# A minibinder against a bacterial blue copper domain

The target is a bacterial protein containing a blue (type 1) copper domain.

Target sequence: MRTIMKTLFAICSIALALGLSPVRAHGDDPQAGHDDTFGKPGDPAKVSRTIEVDMTDAMRFTPTKISVRKGETVRFAVTNSGRLKHEMVLGTARELRAHAELMKKFPEMEHEDPNQLSLEGGRKGELIWQFTKSGTFDFACLQPGHFEAGMRGRIAVK

Starting binder, 87 residues: MPSEDFERLLENLAEAFDIPNNEEFREKIASLDLTPEQLAYMFSAAAKYKMSGKFDGEIIPEYTEPLTEEELEKFREFMEILREFRQ

Folding the sequences together gives this model.
Amino acid sequence: MRTIMKTLFAICSIALALGLSPVRAHGDDPQAGHDDTFGKPGDPAKVSRTIEVDMTDAMRFTPTKISVRKGETVRFAVTNSGRLKHEMVLGTARELRAHAELMKKFPEMEHEDPNQLSLEGGRKGELIWQFTKSGTFDFACLQPGHFEAGMRGRIAVK
Amino acid sequence: MPSEDFERLLENLAEAFDIPNNEEFREKIASLDLTPEQLAYMFSAAAKYKMSGKFDGEIIPEYTEPLTEEELEKFREFMEILREFRQ
């Protein structure tokens, strides 16, 4: 009886020590996903503005600089004027750079996320986003080589 | 006079492939007589080869699909230039 209880106490002590290291993850740290986000999918009924965005095979967005307000829900009306597949991916500069690096290692990796819009050449679409944090954020195309070619833009949220 | 887009793409190409952006490199690329869009296509295609580990390999049509036959011939020369200067 006593030996079993001492062992259980030792195990509990070890578990407490473990809880300190990885838990900036907290195990279930919502901050990891939340602190890296600058907004969320926008409600179409609450759109305050539509911004037209063009993507070209010269690896450019037009415009390359966009200003929005904190809390604003924006519709990006996106046209791909080129022949290549392009995309508009919203994020922090760090997130987009990290994603571009992952594409170098796993070029076949592809996923559908609410913060991005992928368009075949000649197609149109929309991306609706609510900006919930002030700061400077980016948008980019992460098709192979396009980020490196300079296919990037900036969003100022004030 | 090269366009602003052509110059931007060429600078980014050199950076992406760790190539010194010197006069010899720029003159060789310019000799291909590419539009900015063609340079961007070839940049994107070369990046696919680099990312797949096939940079020194055989030309794969799927990686160059938007290119015409004439552009594909220029792309072969483009890849030779990148291989020469990357070292």

The site takes in target residues D57 to R60, the loop bearing R83 and L84, a patch around K104 and P107, and the stretch from P144 to G150. The binder meets it mainly through helices 1 and 3. Every structure and binding verdict here is computed rather than measured.

## Round 1: N12M

As far as binding the target goes, N12M is predicted to be strongly detrimental. On binder helix 1, N12 hydrogen-bonds to the backbone of target A149. Methionine lies against target A149 and G150 but gives up that bond, and the added packing apparently cannot compensate. The start remains the running best.

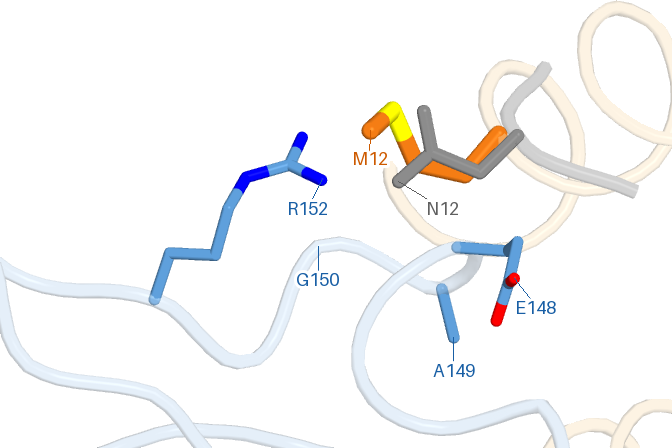
N12M near target E148, A149, G150 and R152, with the old side chain gray, the new one orange and target residues blue. Dashes in these pictures mark polar contacts in a single prediction; a bond that most other predictions lack is treated as absent in the text.

## Round 2: E37M

With E37M, the binder is expected to bind much less avidly. The glutamate on helix 3 rests against target D57, whereas methionine only grazes D57 and A58. Lost packing may matter, though it hardly explains so large a drop.

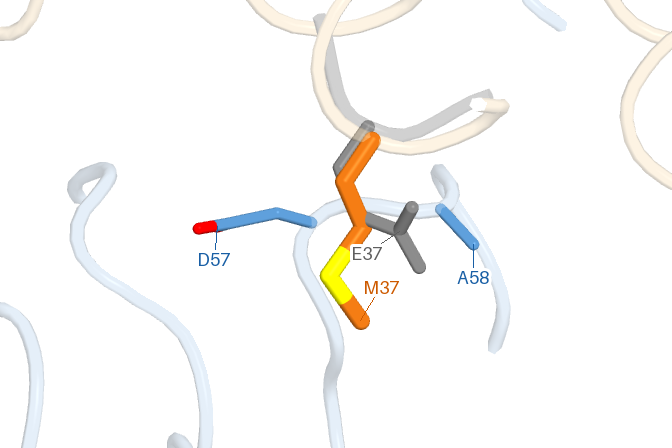
E37M beside target D57 and A58.

## Round 3: Y41I

If Y41I is engineered into this binder, the target is predicted to find it a tighter partner. The tyrosine on helix 3 hydrogen-bonds to target D57 and R83 and leans on both, as well as on L84. Isoleucine loses the bonds but retains contact with D57 and L84, while binder L9 picks up target A58. A compact aliphatic side chain probably fits better beside L84. Y41I is carried forward.

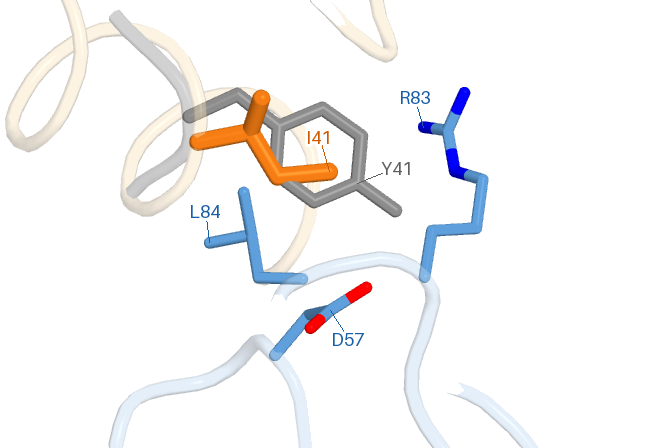
Y41I with target D57, R83 and L84.

## Round 4: S44A+Y49Q

For predicted binding, S44A+Y49Q is beneficial. Both positions lie on helix 3. Binder S44 hydrogen-bonds to target H146 and the backbone of P144; alanine merely brushes these and M59. Position 49 makes no lasting target contact before or after. Perhaps the serine's bonds do not repay the cost of burying its hydroxyl, but the two edits cannot be separated. Both join the running best.

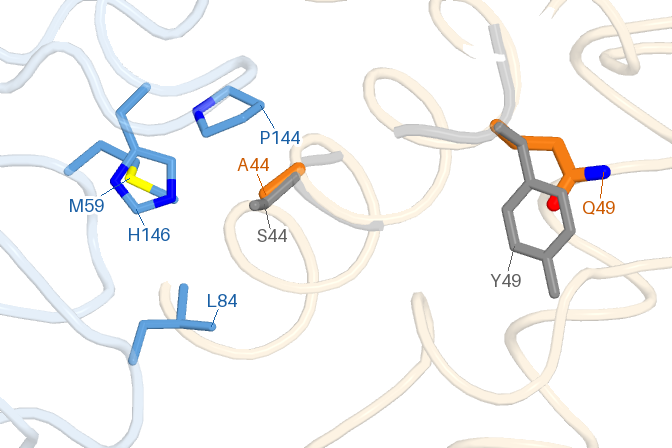
S44A+Y49Q, with target M59, L84, P144 and H146 shown.

## Round 5: L9M+N12D

With L9M+N12D, the modelled binder holds the target far less avidly. On helix 1, L9 sits against target A58 and M59, but methionine only skims R60. Aspartate at 12 loses the bond to target A149, plausibly because it lacks asparagine's donor group, and scarcely reaches E148. Binder R8 also loses its bonds to the target backbone, so the whole helix face seems to loosen.

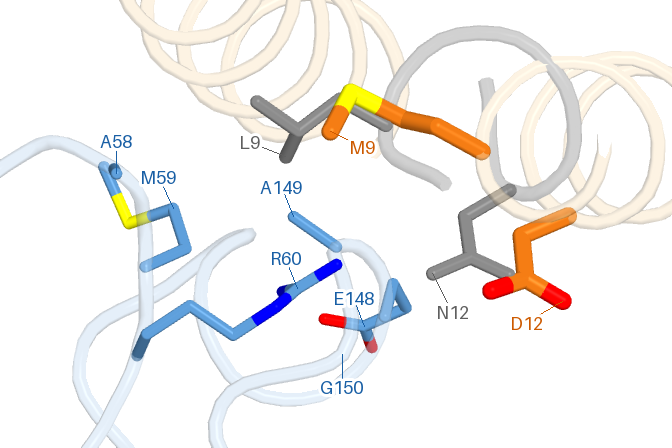
L9M+N12D facing target A58 to R60 and E148 to G150.

## Round 6: N12M+E37K

If N12M+E37K is introduced, the target is expected to find the binder a much looser partner. The binder docks differently: M12 lies against target H99, L102 and M109, and K37 forms a salt bridge with target E108. These contacts belong to another pose and appear a poor exchange for those at target A149, D57 and A58.

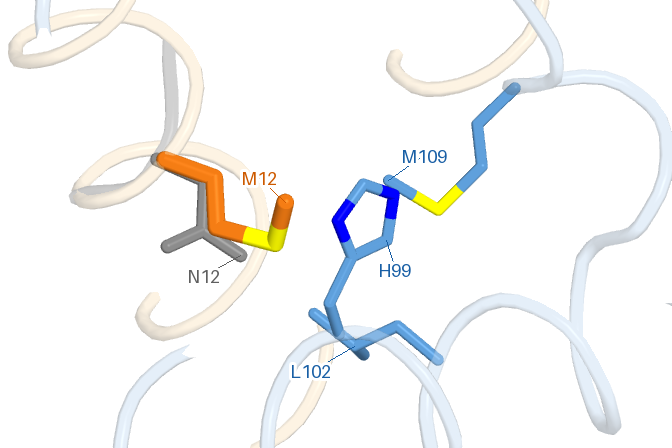
N12M near target H99, L102 and M109, with the old binder superposed on the new pose.

## Round 7: M51V+E71Q

In terms of computed binding, M51V+E71Q is highly detrimental. M51 on binder helix 3 spans target K104 and P144, while the shorter valine reaches only K104. On helix 4, neutral glutamine gives up the salt bridge from E71 to target R83, and binder P66 loses its backbone hydrogen bond to that arginine. Either edit could be responsible.

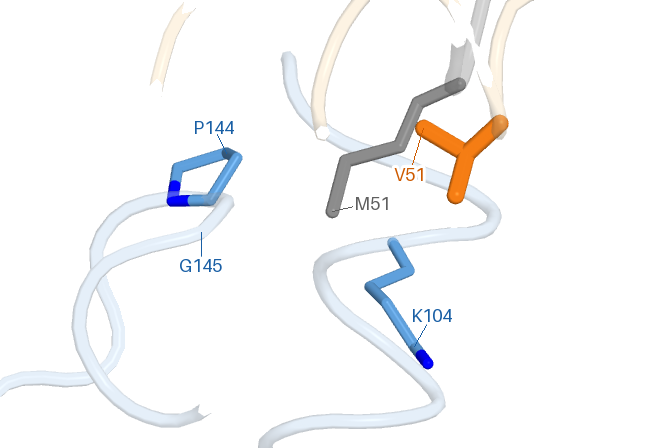
M51V beside target K104, P144 and G145.

## Round 8: A40E+F43Y

With A40E+F43Y, the binder is predicted to bind far less avidly. On helix 3, A40 nestles against target A58 and M59, and F43 against E148 and A149. The variant cannot be placed reliably, so its contacts are unknown. Glutamate might be crowded or repelled near target D57, and the tyrosine hydroxyl might also be hard to accommodate.

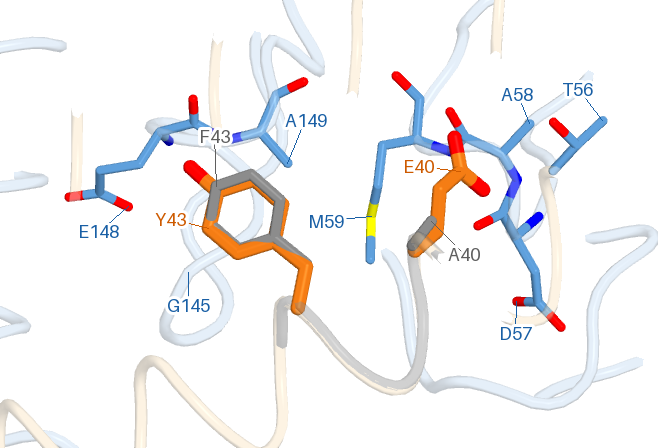
A40E+F43Y superposed on the earlier pose, near target T56 to M59, G145, E148 and A149.

## Round 9: A40V+A44S

Building in A40V+A44S makes the binder a much looser partner in the prediction. Both alanines lie near target M59, and enlarging them leaves no dependable pose. Since earlier designs dock with S44, suspicion falls on the branched valine, although this round does not isolate it.

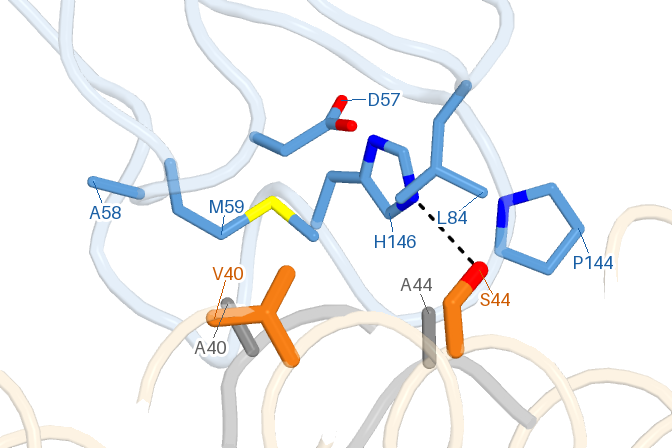
A40V+A44S with target D57 to M59, L84, P144 and H146.

## Round 10: F43E

As far as modelled binding goes, F43E is severely detrimental. The phenyl ring covers target E148 and A149, whereas glutamate finds no stable contact, and binder K48 comes away from target P144. The likely cost is lost nonpolar surface, perhaps compounded by repulsion from E148.

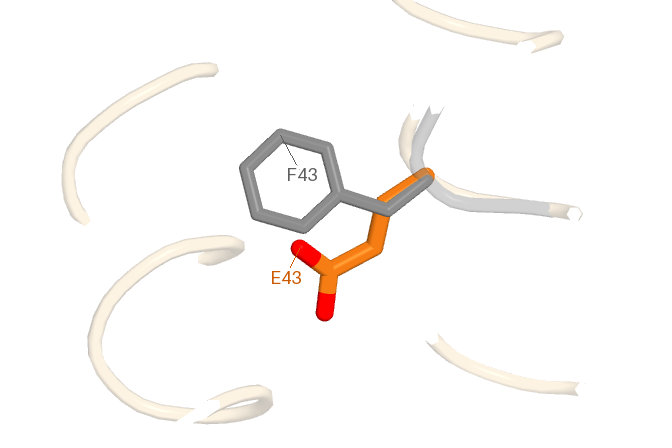
F43E with the old binder superposed on the new pose and no target residue near enough to draw.

## Round 11: R8F+N12W

With R8F+N12W, much weaker binding is expected. Binder R8 hydrogen-bonds to the backbone of target A58 and A149, and N12 to that of A149. With aromatics at both positions, no convincing pose emerges. Presumably the bulky rings cannot reproduce those polar contacts.

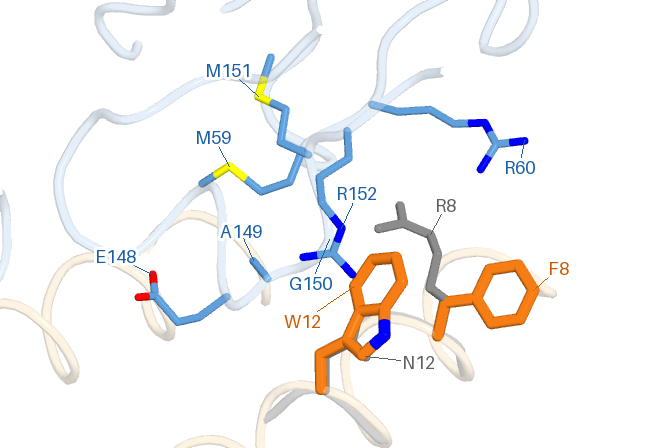
R8F+N12W superposed on the earlier pose, near target M59, R60 and E148 to R152.

## Round 12: L9E

If L9E is introduced, the target is predicted to find the binder a far looser partner. Glutamate abandons leucine's packing against target A58 and M59 and just grazes A149. Binder R8 and N12 both lose their bonds to the target backbone, suggesting that the leucine seats helix 1 for its polar neighbours.

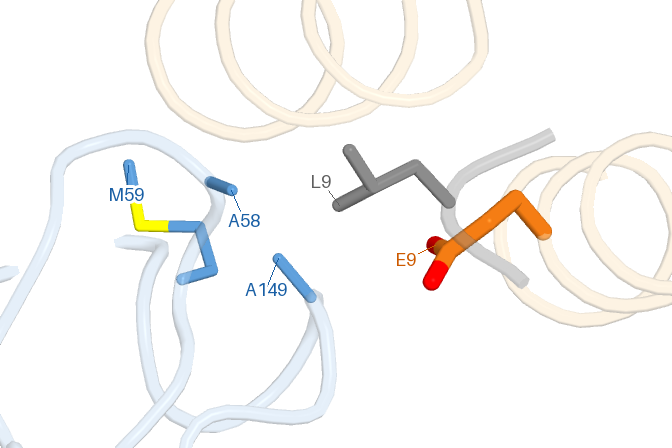
L9E with target A58, M59 and A149.

## Round 13: A40G

For predicted binding, A40G is beneficial. Alanine presses against target A58 and M59; glycine only lightly meets D57 and M59, while binder D5 gains contact with target A58. Removing the methyl may let the surfaces settle together, consistent with the poor showing of variants carrying glutamate or valine here. A40G enters the running best.

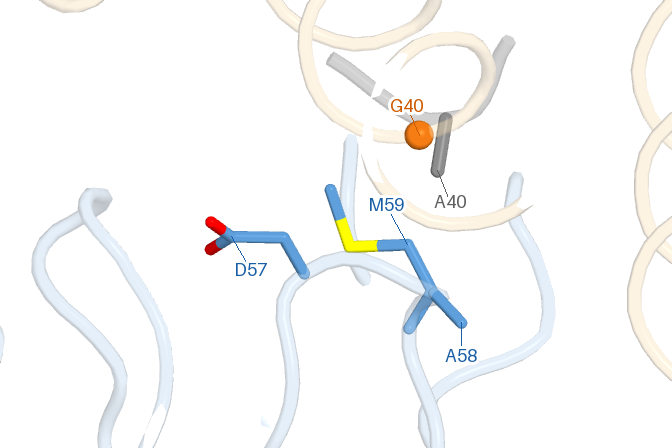
A40G opposite target D57, A58 and M59.

## Round 14: A16E+K50L

With A16E+K50L, the binder is expected to bind about as before. On helix 1, A16 hardly reaches target E148. Glutamate forms a salt bridge with target K104 but also lies against the like-charged E148, so the effects may cancel. Position 50 on helix 3 has no persistent target contact either way. Neither edit is kept.

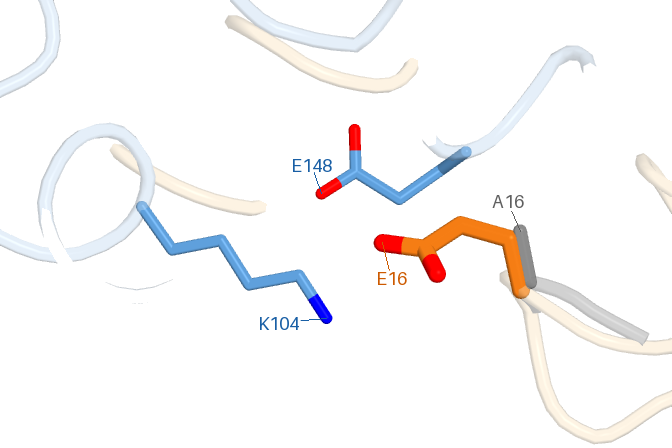
A16E with target K104 and E148.

## Round 15: D5E+G40N

If D5E+G40N is engineered in, the computed result is a much looser partner. D5 on binder helix 1 touches target A58 and forms a salt bridge with R60, while G40 lies close to target D57 and M59. The variant has no trustworthy pose. Crowding by asparagine would fit the other results at position 40, but the longer acid at 5 may contribute.

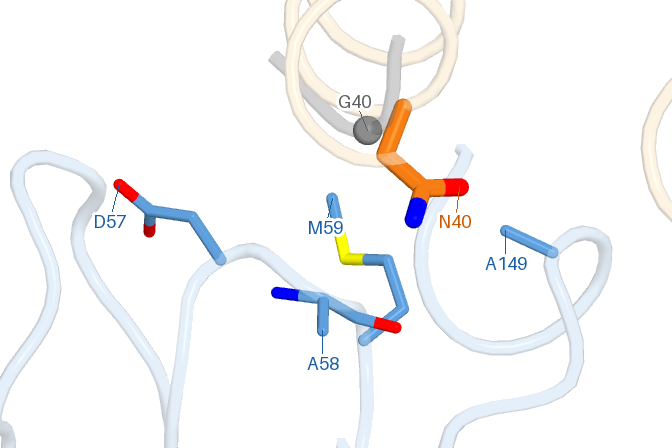
G40N near target D57, A58, M59 and A149.

## The final design and what the target favors

The best design overall is that of round 13, carrying A40G+Y41I+S44A+Y49Q. It is predicted to bind far better than the start, with a confidently modelled interface.

Final sequence: MPSEDFERLLENLAEAFDIPNNEEFREKIASLDLTPEQLGIMFAAAAKQKMSGKFDGEIIPEYTEPLTEEELEKFREFMEILREFRQ

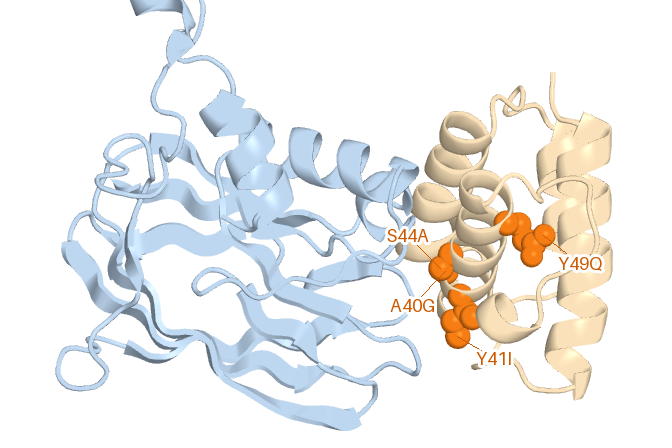
The final complex, with the target pale blue, the binder pale orange and side chains differing from the start as orange spheres.

On binder helix 1, the predictions favor leucine at 9 against target A58 and M59, flanked by the hydrogen-bond donors R8 and N12, which engage the target backbone. On helix 3 they favor E37 against target D57 and A58, aliphatic I41 beside target L84, and aromatic F43 over target A149. The long M51 reaching target K104 and P144 looks worth keeping, as do the salt bridges from binder D5 and E71 to target R60 and R83 respectively, though these positions change only in paired edits.

Where helix 3 approaches target M59, small residues fare best: glycine at 40 and, with less certainty, alanine at 44. The predictions argue against bulk at 40, acids in place of the hydrophobic residues at 9 and 43, and trading helix 1's hydrogen bonds to the target backbone for nonpolar contact.